# Designing an antibody Fv against a bacterial DUF952 protein

The target is a bacterial DUF952 domain-containing protein: MAWKEKPVRRIYHLVPKAVWEQVGAGPYRPASLASEGFIHCSHHHQVAWAANRFYAEEPELLVLDIDPDLLGSRVVDEPGDTGEHFPHIYGPLERAAVTQVRPLQRGPDGRWTFPGERETETTS

The starting Fv, with heavy (H:) and light (L:) chains each numbered sequentially: VH: QVQLVQSGAEVKKPGASVKVSCKAFGYTFTSNYIHWVRQAPGQGLEWVGWINPGTGNTNYAQKFQGRVTMTRDTSISTAYMELSRLRSDDTAVYYCARNRSGKAYYDIWGQGTMVTVSS VL: DIQMTQSPSSVSASVGDRVTIACRASESIGYTVNWYQQRPGKAPQLLIYAAKKLASGVPSRFSGSGSGTDFTLTINSLQPEDFATYYCQQISYLPLTFGGGTKLEIK

The two are predicted to dock like this:
Amino acid sequence: MAWKEKPVRRIYHLVPKAVWEQVGAGPYRPASLASEGFIHCSHHHQVAWAANRFYAEEPELLVLDIDPDLLGSRVVDEPGDTGEHFPHIYGPLERAAVTQVRPLQRGPDGRWTFPGERETETTS
Amino acid sequence: QVQLVQSGAEVKKPGASVKVSCKAFGYTFTSNYIHWVRQAPGQGLEWVGWINPGTGNTNYAQKFQGRVTMTRDTSISTAYMELSRLRSDDTAVYYCARNRSGKAYYDIWGQGTMVTVSS
Amino acid sequence: DIQMTQSPSSVSASVGDRVTIACRASESIGYTVNWYQQRPGKAPQLLIYAAKKLASGVPSRFSGSGSGTDFTLTINSLQPEDFATYYCQQISYLPLTFGGGTKLEIK
Repeated sequence: MAWKEKPVRRIYHLVPKAVWEQVGAGPYRPASLASEGFIHCSHHHQVAWAANRFYAEEPELLVLDIDPDLLGSRVVDEPGDTGEHFPHIYGPLERAAVTQVRPLQRGPDGRWTFPGERETETTS
Repeated sequence: QVQLVQSGAEVKKPGASVKVSCKAFGYTFTSNYIHWVRQAPGQGLEWVGWINPGTGNTNYAQKFQGRVTMTRDTSISTAYMELSRLRSDDTAVYYCARNRSGKAYYDIWGQGTMVTVSS
Repeated sequence: DIQMTQSPSSVSASVGDRVTIACRASESIGYTVNWYQQRPGKAPQLLIYAAKKLASGVPSRFSGSGSGTDFTLTINSLQPEDFATYYCQQISYLPLTFGGGTKLEIK
């Protein structure tokens, strides 16, 4: 194959449903933006891990699909507390950059799941 | 086991500087922010600023901008807060506190350092 | 700056009483409020985060509620160790700000 299709790049943010419902029309400013200077995000394969690590007991959890090309702030891939690199947004999150808001689902064992990790798959 | 241990009390004259240390034990120092909070005698709590020990990045309350400097030495897991051009209303207990990565609260506090500024 | 107004500034109560402490933000801050307890001569300790979640090891007699601008800490069935000063803190906007404190005294 001499050419390569450019994949749609997404990063993800987790937020409890009750918290998201309190966000007004303006840019989204989670507490970490004030306390750490950035918004914690995940790559697709990291979403379930983050959900279970930080939100295991939340009754309802949303995942925000974010197009980083629509952000006004830098996205920096940096080590988290385990050393694995996670995307961080260094500024408020413009609502226009949120392309989808979805409830996260639990599997049969009660753990959060995030299927569909192979978005750019061809035939299989 | 997880704890923050601060340097001892300081007595200073107006116009001097003070540097308070905060040594971390029992966790990865560079993985969590350190916030500094002060409390004047008989008064409430006031946020001074934070430092990211991993990068050295800081953010200061506007009230302290130009007088406060927060630094760290990762080789000894120690954060520092230096306050210059001291005046009597800087008399307070100065606390360091750990803000866990991904959390927006202080789960561990140092014991506090009393800084007294008097003529 | 976001002002956090606590009321009352002090309250006298007896062991076994129920006490409610209020905190009002000058702007809507969703759920981004923490509550700290400070015993005399000690550093503050976290009680409640995200307006209503108990920190690890905090007894269930403590509860938090509210959202937006109005927040409440409730202590059911006061114990002798609960006589302390309580602070709310907003973490929505810089600078981070605390309420003025509520001193809970034995009657």

All structures and outcomes here are computed predictions, unverified by measurement.

## Design 1

H:N99, in CDR-H3, grazes target S35 and E36. In what direction, if any, does H:N99→D move predicted binding?

Result: Sharply downward, so the starting Fv remains the working design. No reliable binding pose emerges. The added negative charge may repel target E36.

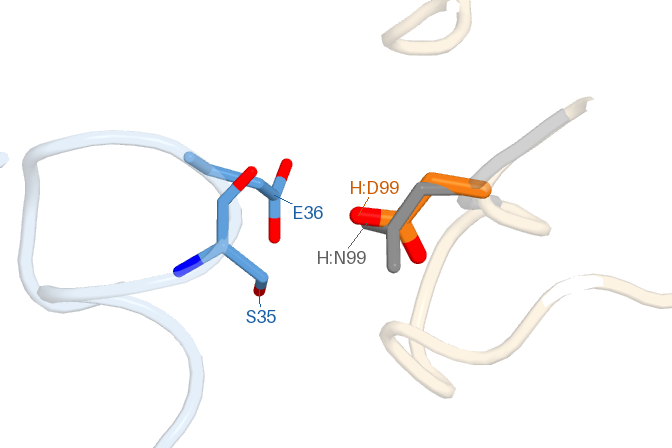
H:N99→D beside target S35 and E36, with the old side chain gray, the new one orange and target residues blue. The close-ups each come from a single predicted structure, whose polar contacts are dashed; the text counts only contacts that most of the models share.

## Design 2

H:S101, also in CDR-H3, brushes target E36, H40 and F54. Does H:S101→D lose or gain predicted affinity?

Result: It loses heavily and is dropped. The Fv cannot be placed with confidence. Again, an acid near target E36 is a plausible cause.

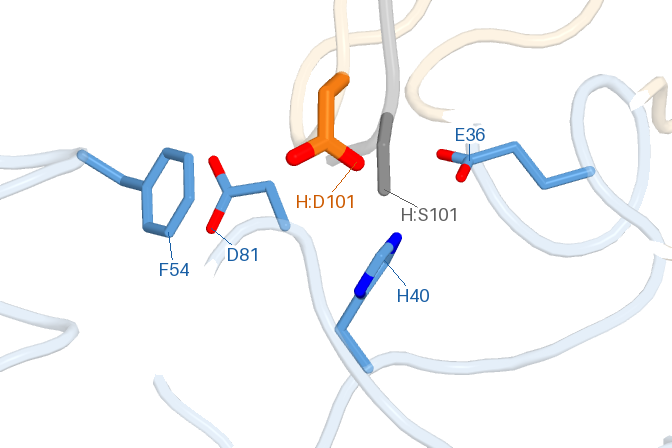
H:S101→D with target E36, H40, F54 and D81.

## Design 3

L:Y31 (CDR-L1) rests against target A18, V19 and Q22, and L:L94 (CDR-L3) against target A34. Does combining L:Y31→W with L:L94→K improve predicted binding, or is it a liability?

Result: It is a severe liability, and neither is kept. The pose is uncertain. Either tryptophan's bulk or lysine's charge at a nonpolar contact could be responsible.

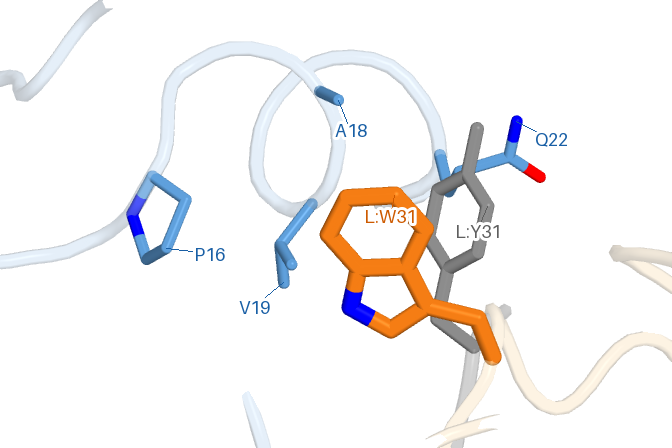
L:Y31→W with target P16, A18, V19 and Q22.

## Design 4

H:S31 (CDR-H1) just reaches target D81, while L:Y31 covers target A18, V19 and Q22. Which way do H:S31→Y and L:Y31→L together move predicted binding?

Result: It stays about level, and neither is kept. The new tyrosine meets target D81, while the leucine retains target A18 and V19 but loses Q22. The replacements may each be neutral or may cancel.

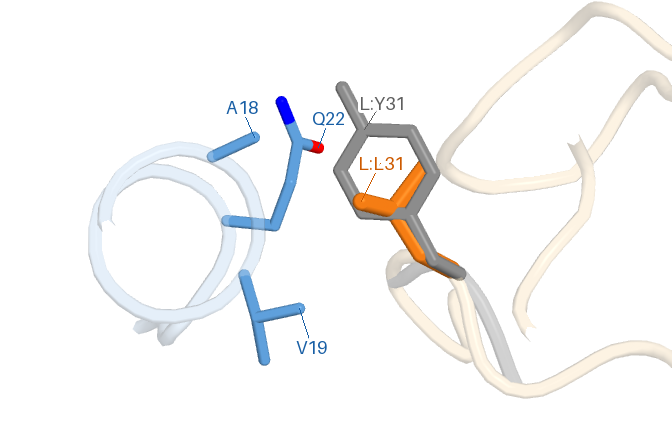
L:Y31→L with target A18, V19 and Q22.

## Design 5

L:L94 lies against target A34. Does L:L94→P lose or gain modelled affinity?

Result: It loses affinity, so leucine stays. Proline still touches target A34, and H:Y33 picks up target F38, but L:Y93 leaves target R29. Proline's constrained backbone may reshape CDR-L3.

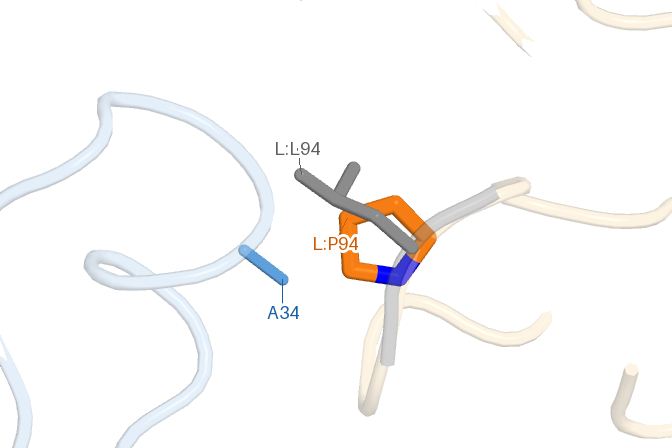
L:L94→P with target A34.

## Design 6

H:H35 (CDR-H1) leans on target S35 and hydrogen-bonds to its backbone. The backbone of H:G102 (CDR-H3) hydrogen-bonds to target E36 and H40. Is pairing H:H35→S with H:G102→L expected to help binding or harm it?

Result: It does great harm to predicted binding and is discarded. No dependable pose is found. Serine may be too short to replace histidine, or leucine may fit poorly; this pair cannot separate the two.

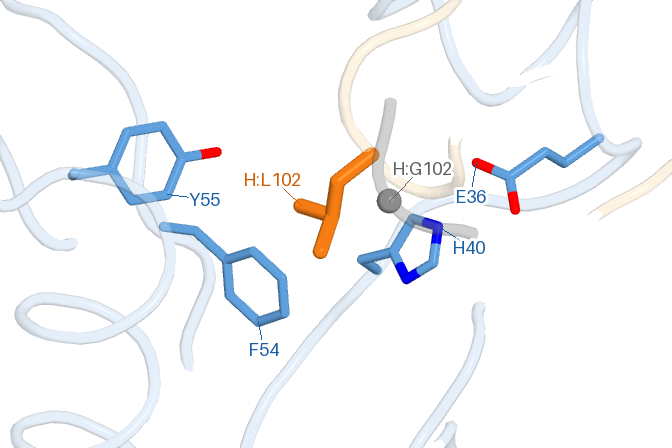
H:G102→L with target E36, H40, F54 and Y55.

## Design 7

H:G102 holds target E36 and H40 through backbone alone. In what direction does H:G102→R move predicted binding?

Result: Upward, and this becomes the working design. Arginine keeps the backbone hydrogen bond to target E36 and lies against H40 and F54, while H:K103 gains a hydrogen bond to the target F54 backbone. The long side chain probably fills space beside these rings, and its charge may suit the nearby acid.

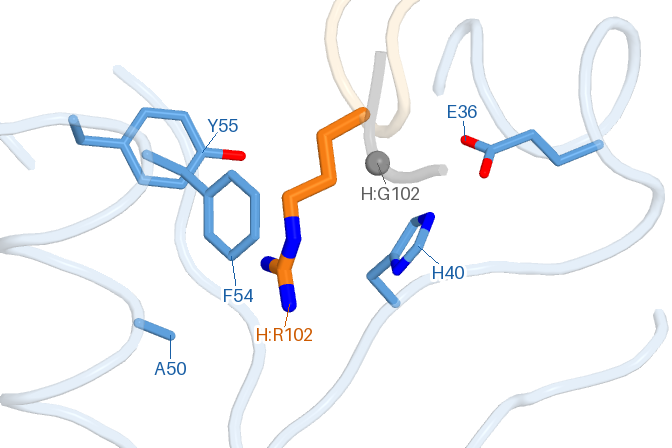
H:G102→R with target E36, H40, A50, F54 and Y55.

## Design 8

H:N57, in CDR-H2, has no lasting contact with the target. Does H:N57→R lose or gain predicted affinity?

Result: Neither, so asparagine stays. Arginine hydrogen-bonds to target Y90, but the cost of immobilizing a flexible side chain may offset that bond.

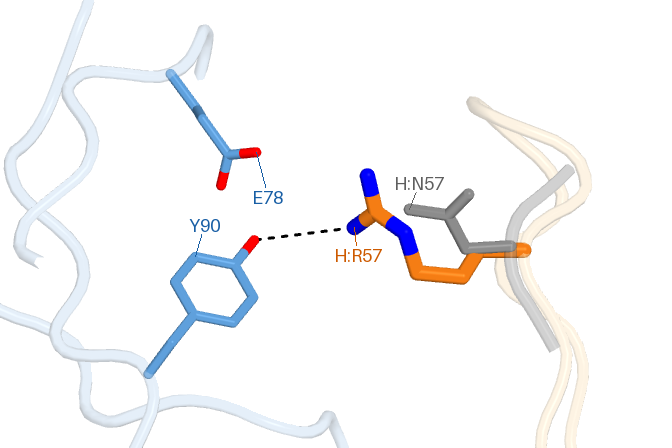
H:N57→R with target E78 and Y90.

## Design 9

L:S92, in CDR-L3, skims target R29 and A34. Does L:S92→A improve computed binding, or is it a liability?

Result: It is roughly neutral and is not adopted. Alanine makes the same faint contacts, suggesting that the serine hydroxyl contributes little.

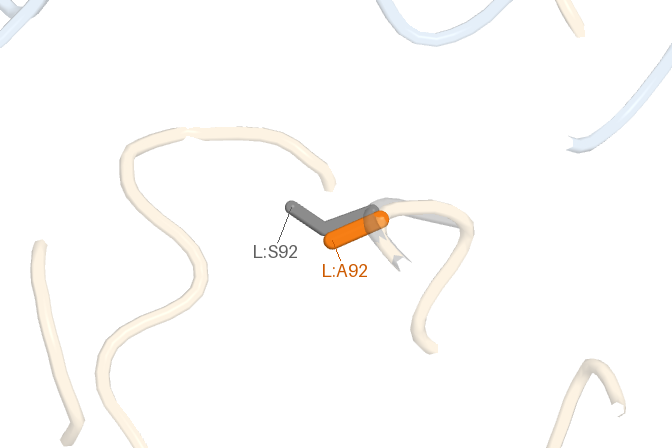
L:S92→A, with no target residue near enough to draw.

## Design 10

H:K103, in CDR-H3, hydrogen-bonds to the backbone of target F54. Which way does H:K103→W move predicted binding?

Result: It hardly moves, and the working design stands. Tryptophan keeps that bond and adds contact with target Y55 and E58. The extra packing may only compensate for removing a positive charge near acidic residues.

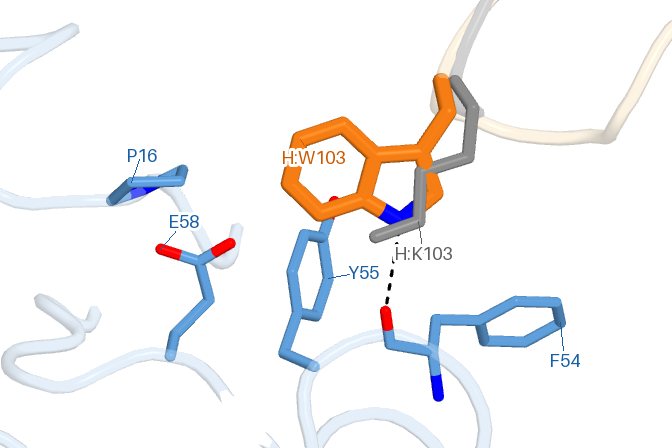
H:K103→W with target P16, F54, Y55 and E58.

## Design 11

L:S92 has only glancing contact with target R29 and A34. Does L:S92→N lose or gain modelled affinity?

Result: Neither, so serine stays. Asparagine settles against target R29, hydrogen-bonding through both backbone and side chain. Elsewhere, L:Y31 gains target V23, but L:S67 loses a hydrogen bond to target Q22. These changes may balance out.

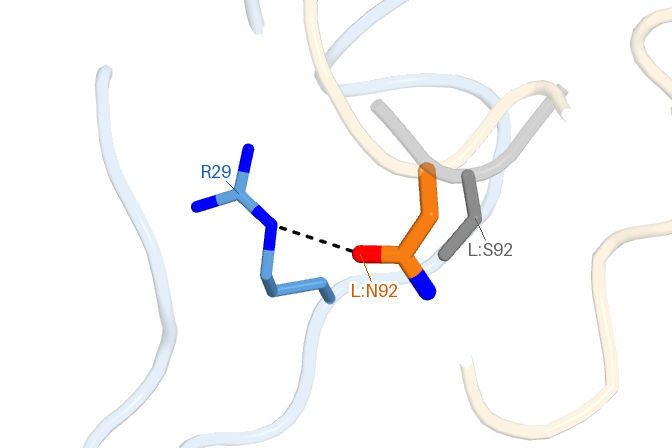
L:S92→N with target R29.

## Design 12

H:Y33 (CDR-H1) presses on target E36 and hydrogen-bonds to its backbone. In the working design, H:S101 also hydrogen-bonds to that glutamate. Does H:Y33→E with H:S101→L improve predicted binding, or is the pair a liability?

Result: It is a major liability and is dropped. The model settles on no trustworthy pose. Both replacements remove hydroxyls near target E36, and one adds a like charge, so either could be the cause.

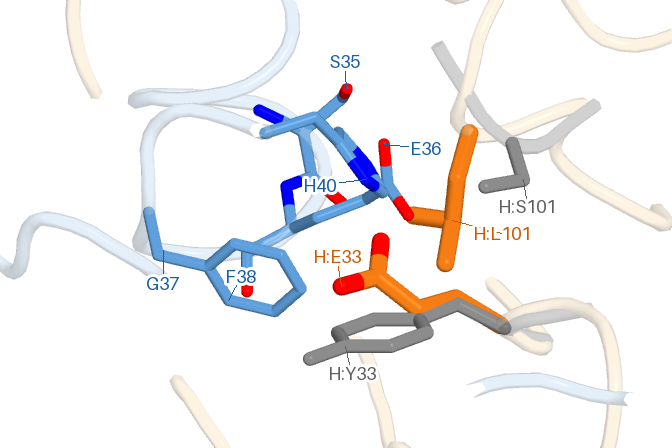
H:Y33→E and H:S101→L with target S35, E36, G37, F38 and H40.

## Design 13

H:G54, in CDR-H2, makes no consistent target contact. In what direction does H:G54→R move predicted binding?

Result: Upward, so it joins H:R102 in the working design. Arginine hydrogen-bonds to the backbone of target P79. Its length probably bridges a gap that glycine leaves open, and nearby target acids may welcome its charge.

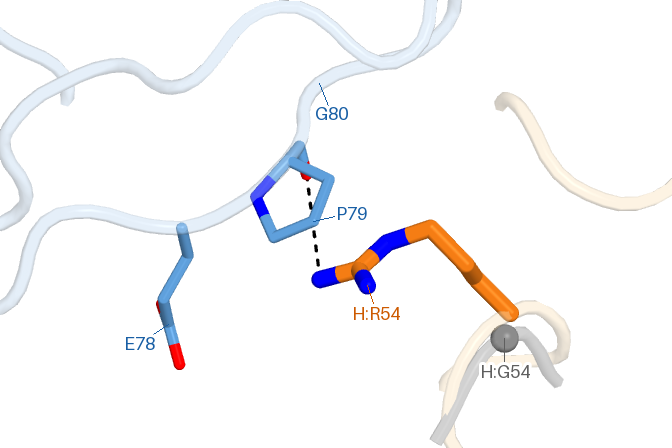
H:G54→R with target E78, P79 and G80.

## Design 14

In the working design, L:Y31 rests on target Q22. Does L:Y31→F lose or gain predicted affinity?

Result: Neither, and tyrosine is retained. Phenylalanine contacts target A18, V19 and Q22, suggesting that this patch needs nonpolar packing more than the hydroxyl.

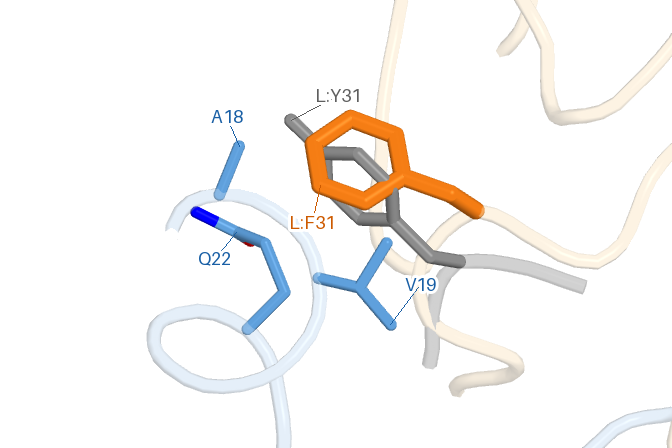
L:Y31→F with target A18, V19 and Q22.

## Design 15

H:H35 touches target S35 and hydrogen-bonds to its backbone. Does H:H35→T improve computed binding, or is it a liability?

Result: It is a liability, so histidine stays. Threonine makes no stable target contact, probably because it is too short. H:N99 picks up a hydrogen bond to the target S35 backbone, but H:S101 loses one to target H40. Losing histidine may therefore contribute to the drop in design 6 too.

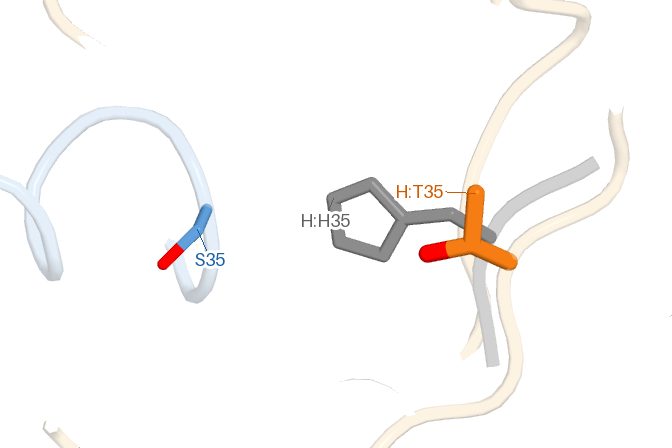
H:H35→T with target S35.

## Design 16

L:L94 sits against target A34. Which way does L:L94→V move predicted binding?

Result: It stays about the same, and leucine is retained. Valine preserves the contact, and L:L96 also reaches target A34. A smaller aliphatic residue apparently suffices, provided it does not constrain the backbone as proline does.

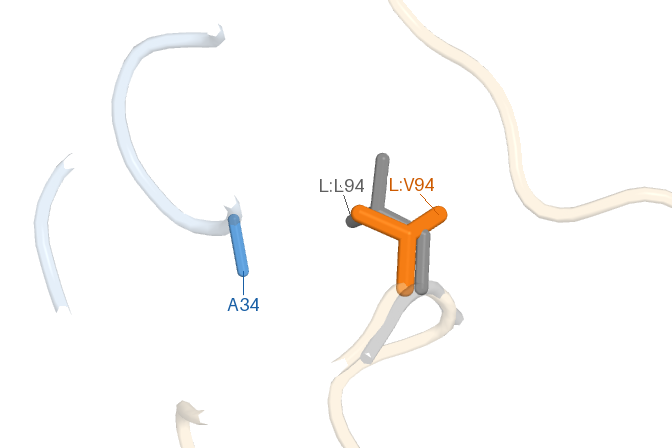
L:L94→V with target A34.

## Design 17

H:S31 lightly brushes target D81, and H:K103 now forms a salt bridge with target E57. Does combining H:S31→N with H:K103→L lose or gain predicted affinity?

Result: It gains affinity, and both enter the working design. Asparagine rests against target D81, and leucine trades the salt bridge for packing against target Y55. H:R54 gains a salt bridge to target D81, and H:R100 a hydrogen bond to the target F54 backbone. H:S101 settles against target F54 but loses its hydrogen bond to H40. The heavy-chain loops may seat more closely, though neither replacement can be credited alone.

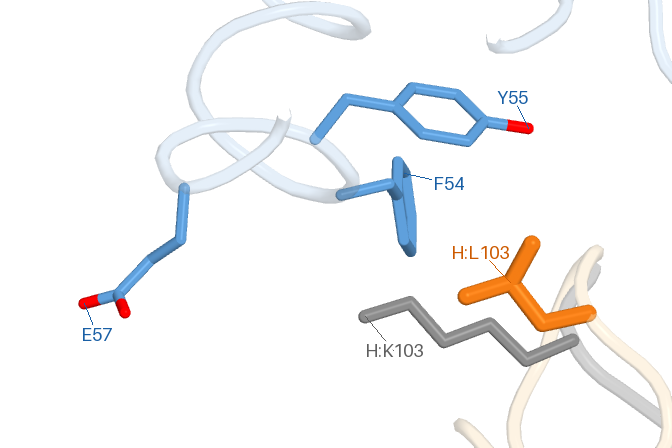
H:K103→L with target F54, Y55 and E57.

## The final design

The best design carries H:S31→N, H:G54→R, H:G102→R and H:K103→L. Its interface is confidently modelled, and it is predicted to bind far better than the starting Fv.

Final sequence: VH: QVQLVQSGAEVKKPGASVKVSCKAFGYTFTNNYIHWVRQAPGQGLEWVGWINPRTGNTNYAQKFQGRVTMTRDTSISTAYMELSRLRSDDTAVYYCARNRSRLAYYDIWGQGTMVTVSS VL: DIQMTQSPSSVSASVGDRVTIACRASESIGYTVNWYQQRPGKAPQLLIYAAKKLASGVPSRFSGSGSGTDFTLTINSLQPEDFATYYCQQISYLPLTFGGGTKLEIK

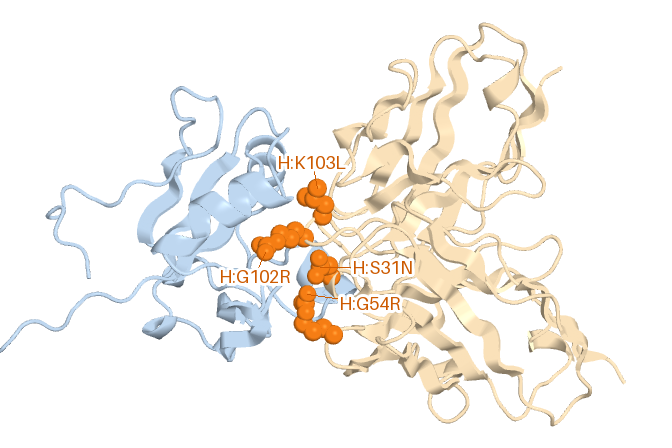
The final complex, with the target pale blue, the binder pale orange and side chains that differ from the start as orange spheres.

## What this target wants

The predictions favor keeping H:Y33, H:H35 and H:W50, whose polar aromatic side chains can both pack and hydrogen-bond along target A34 to E36. They also favor arginine at H:102, against target H40, F54 and Y55, and at H:54, reaching target G80 and D81. Asparagine at H:31 and leucine at H:103 are favored as a pair.

The light chain appears more tolerant: tyrosine or phenylalanine serves at L:31, and leucine or valine at L:94. Added hydrogen bonds from L:92 or H:57 bring no predicted benefit.

The predictions disfavor aspartate at H:99 or H:101 near target E36, a short side chain at H:35, and proline at L:94. They also disfavor L:W31 with L:K94, H:S35 with H:L102, and H:E33 with H:L101, although these are judged only as pairs.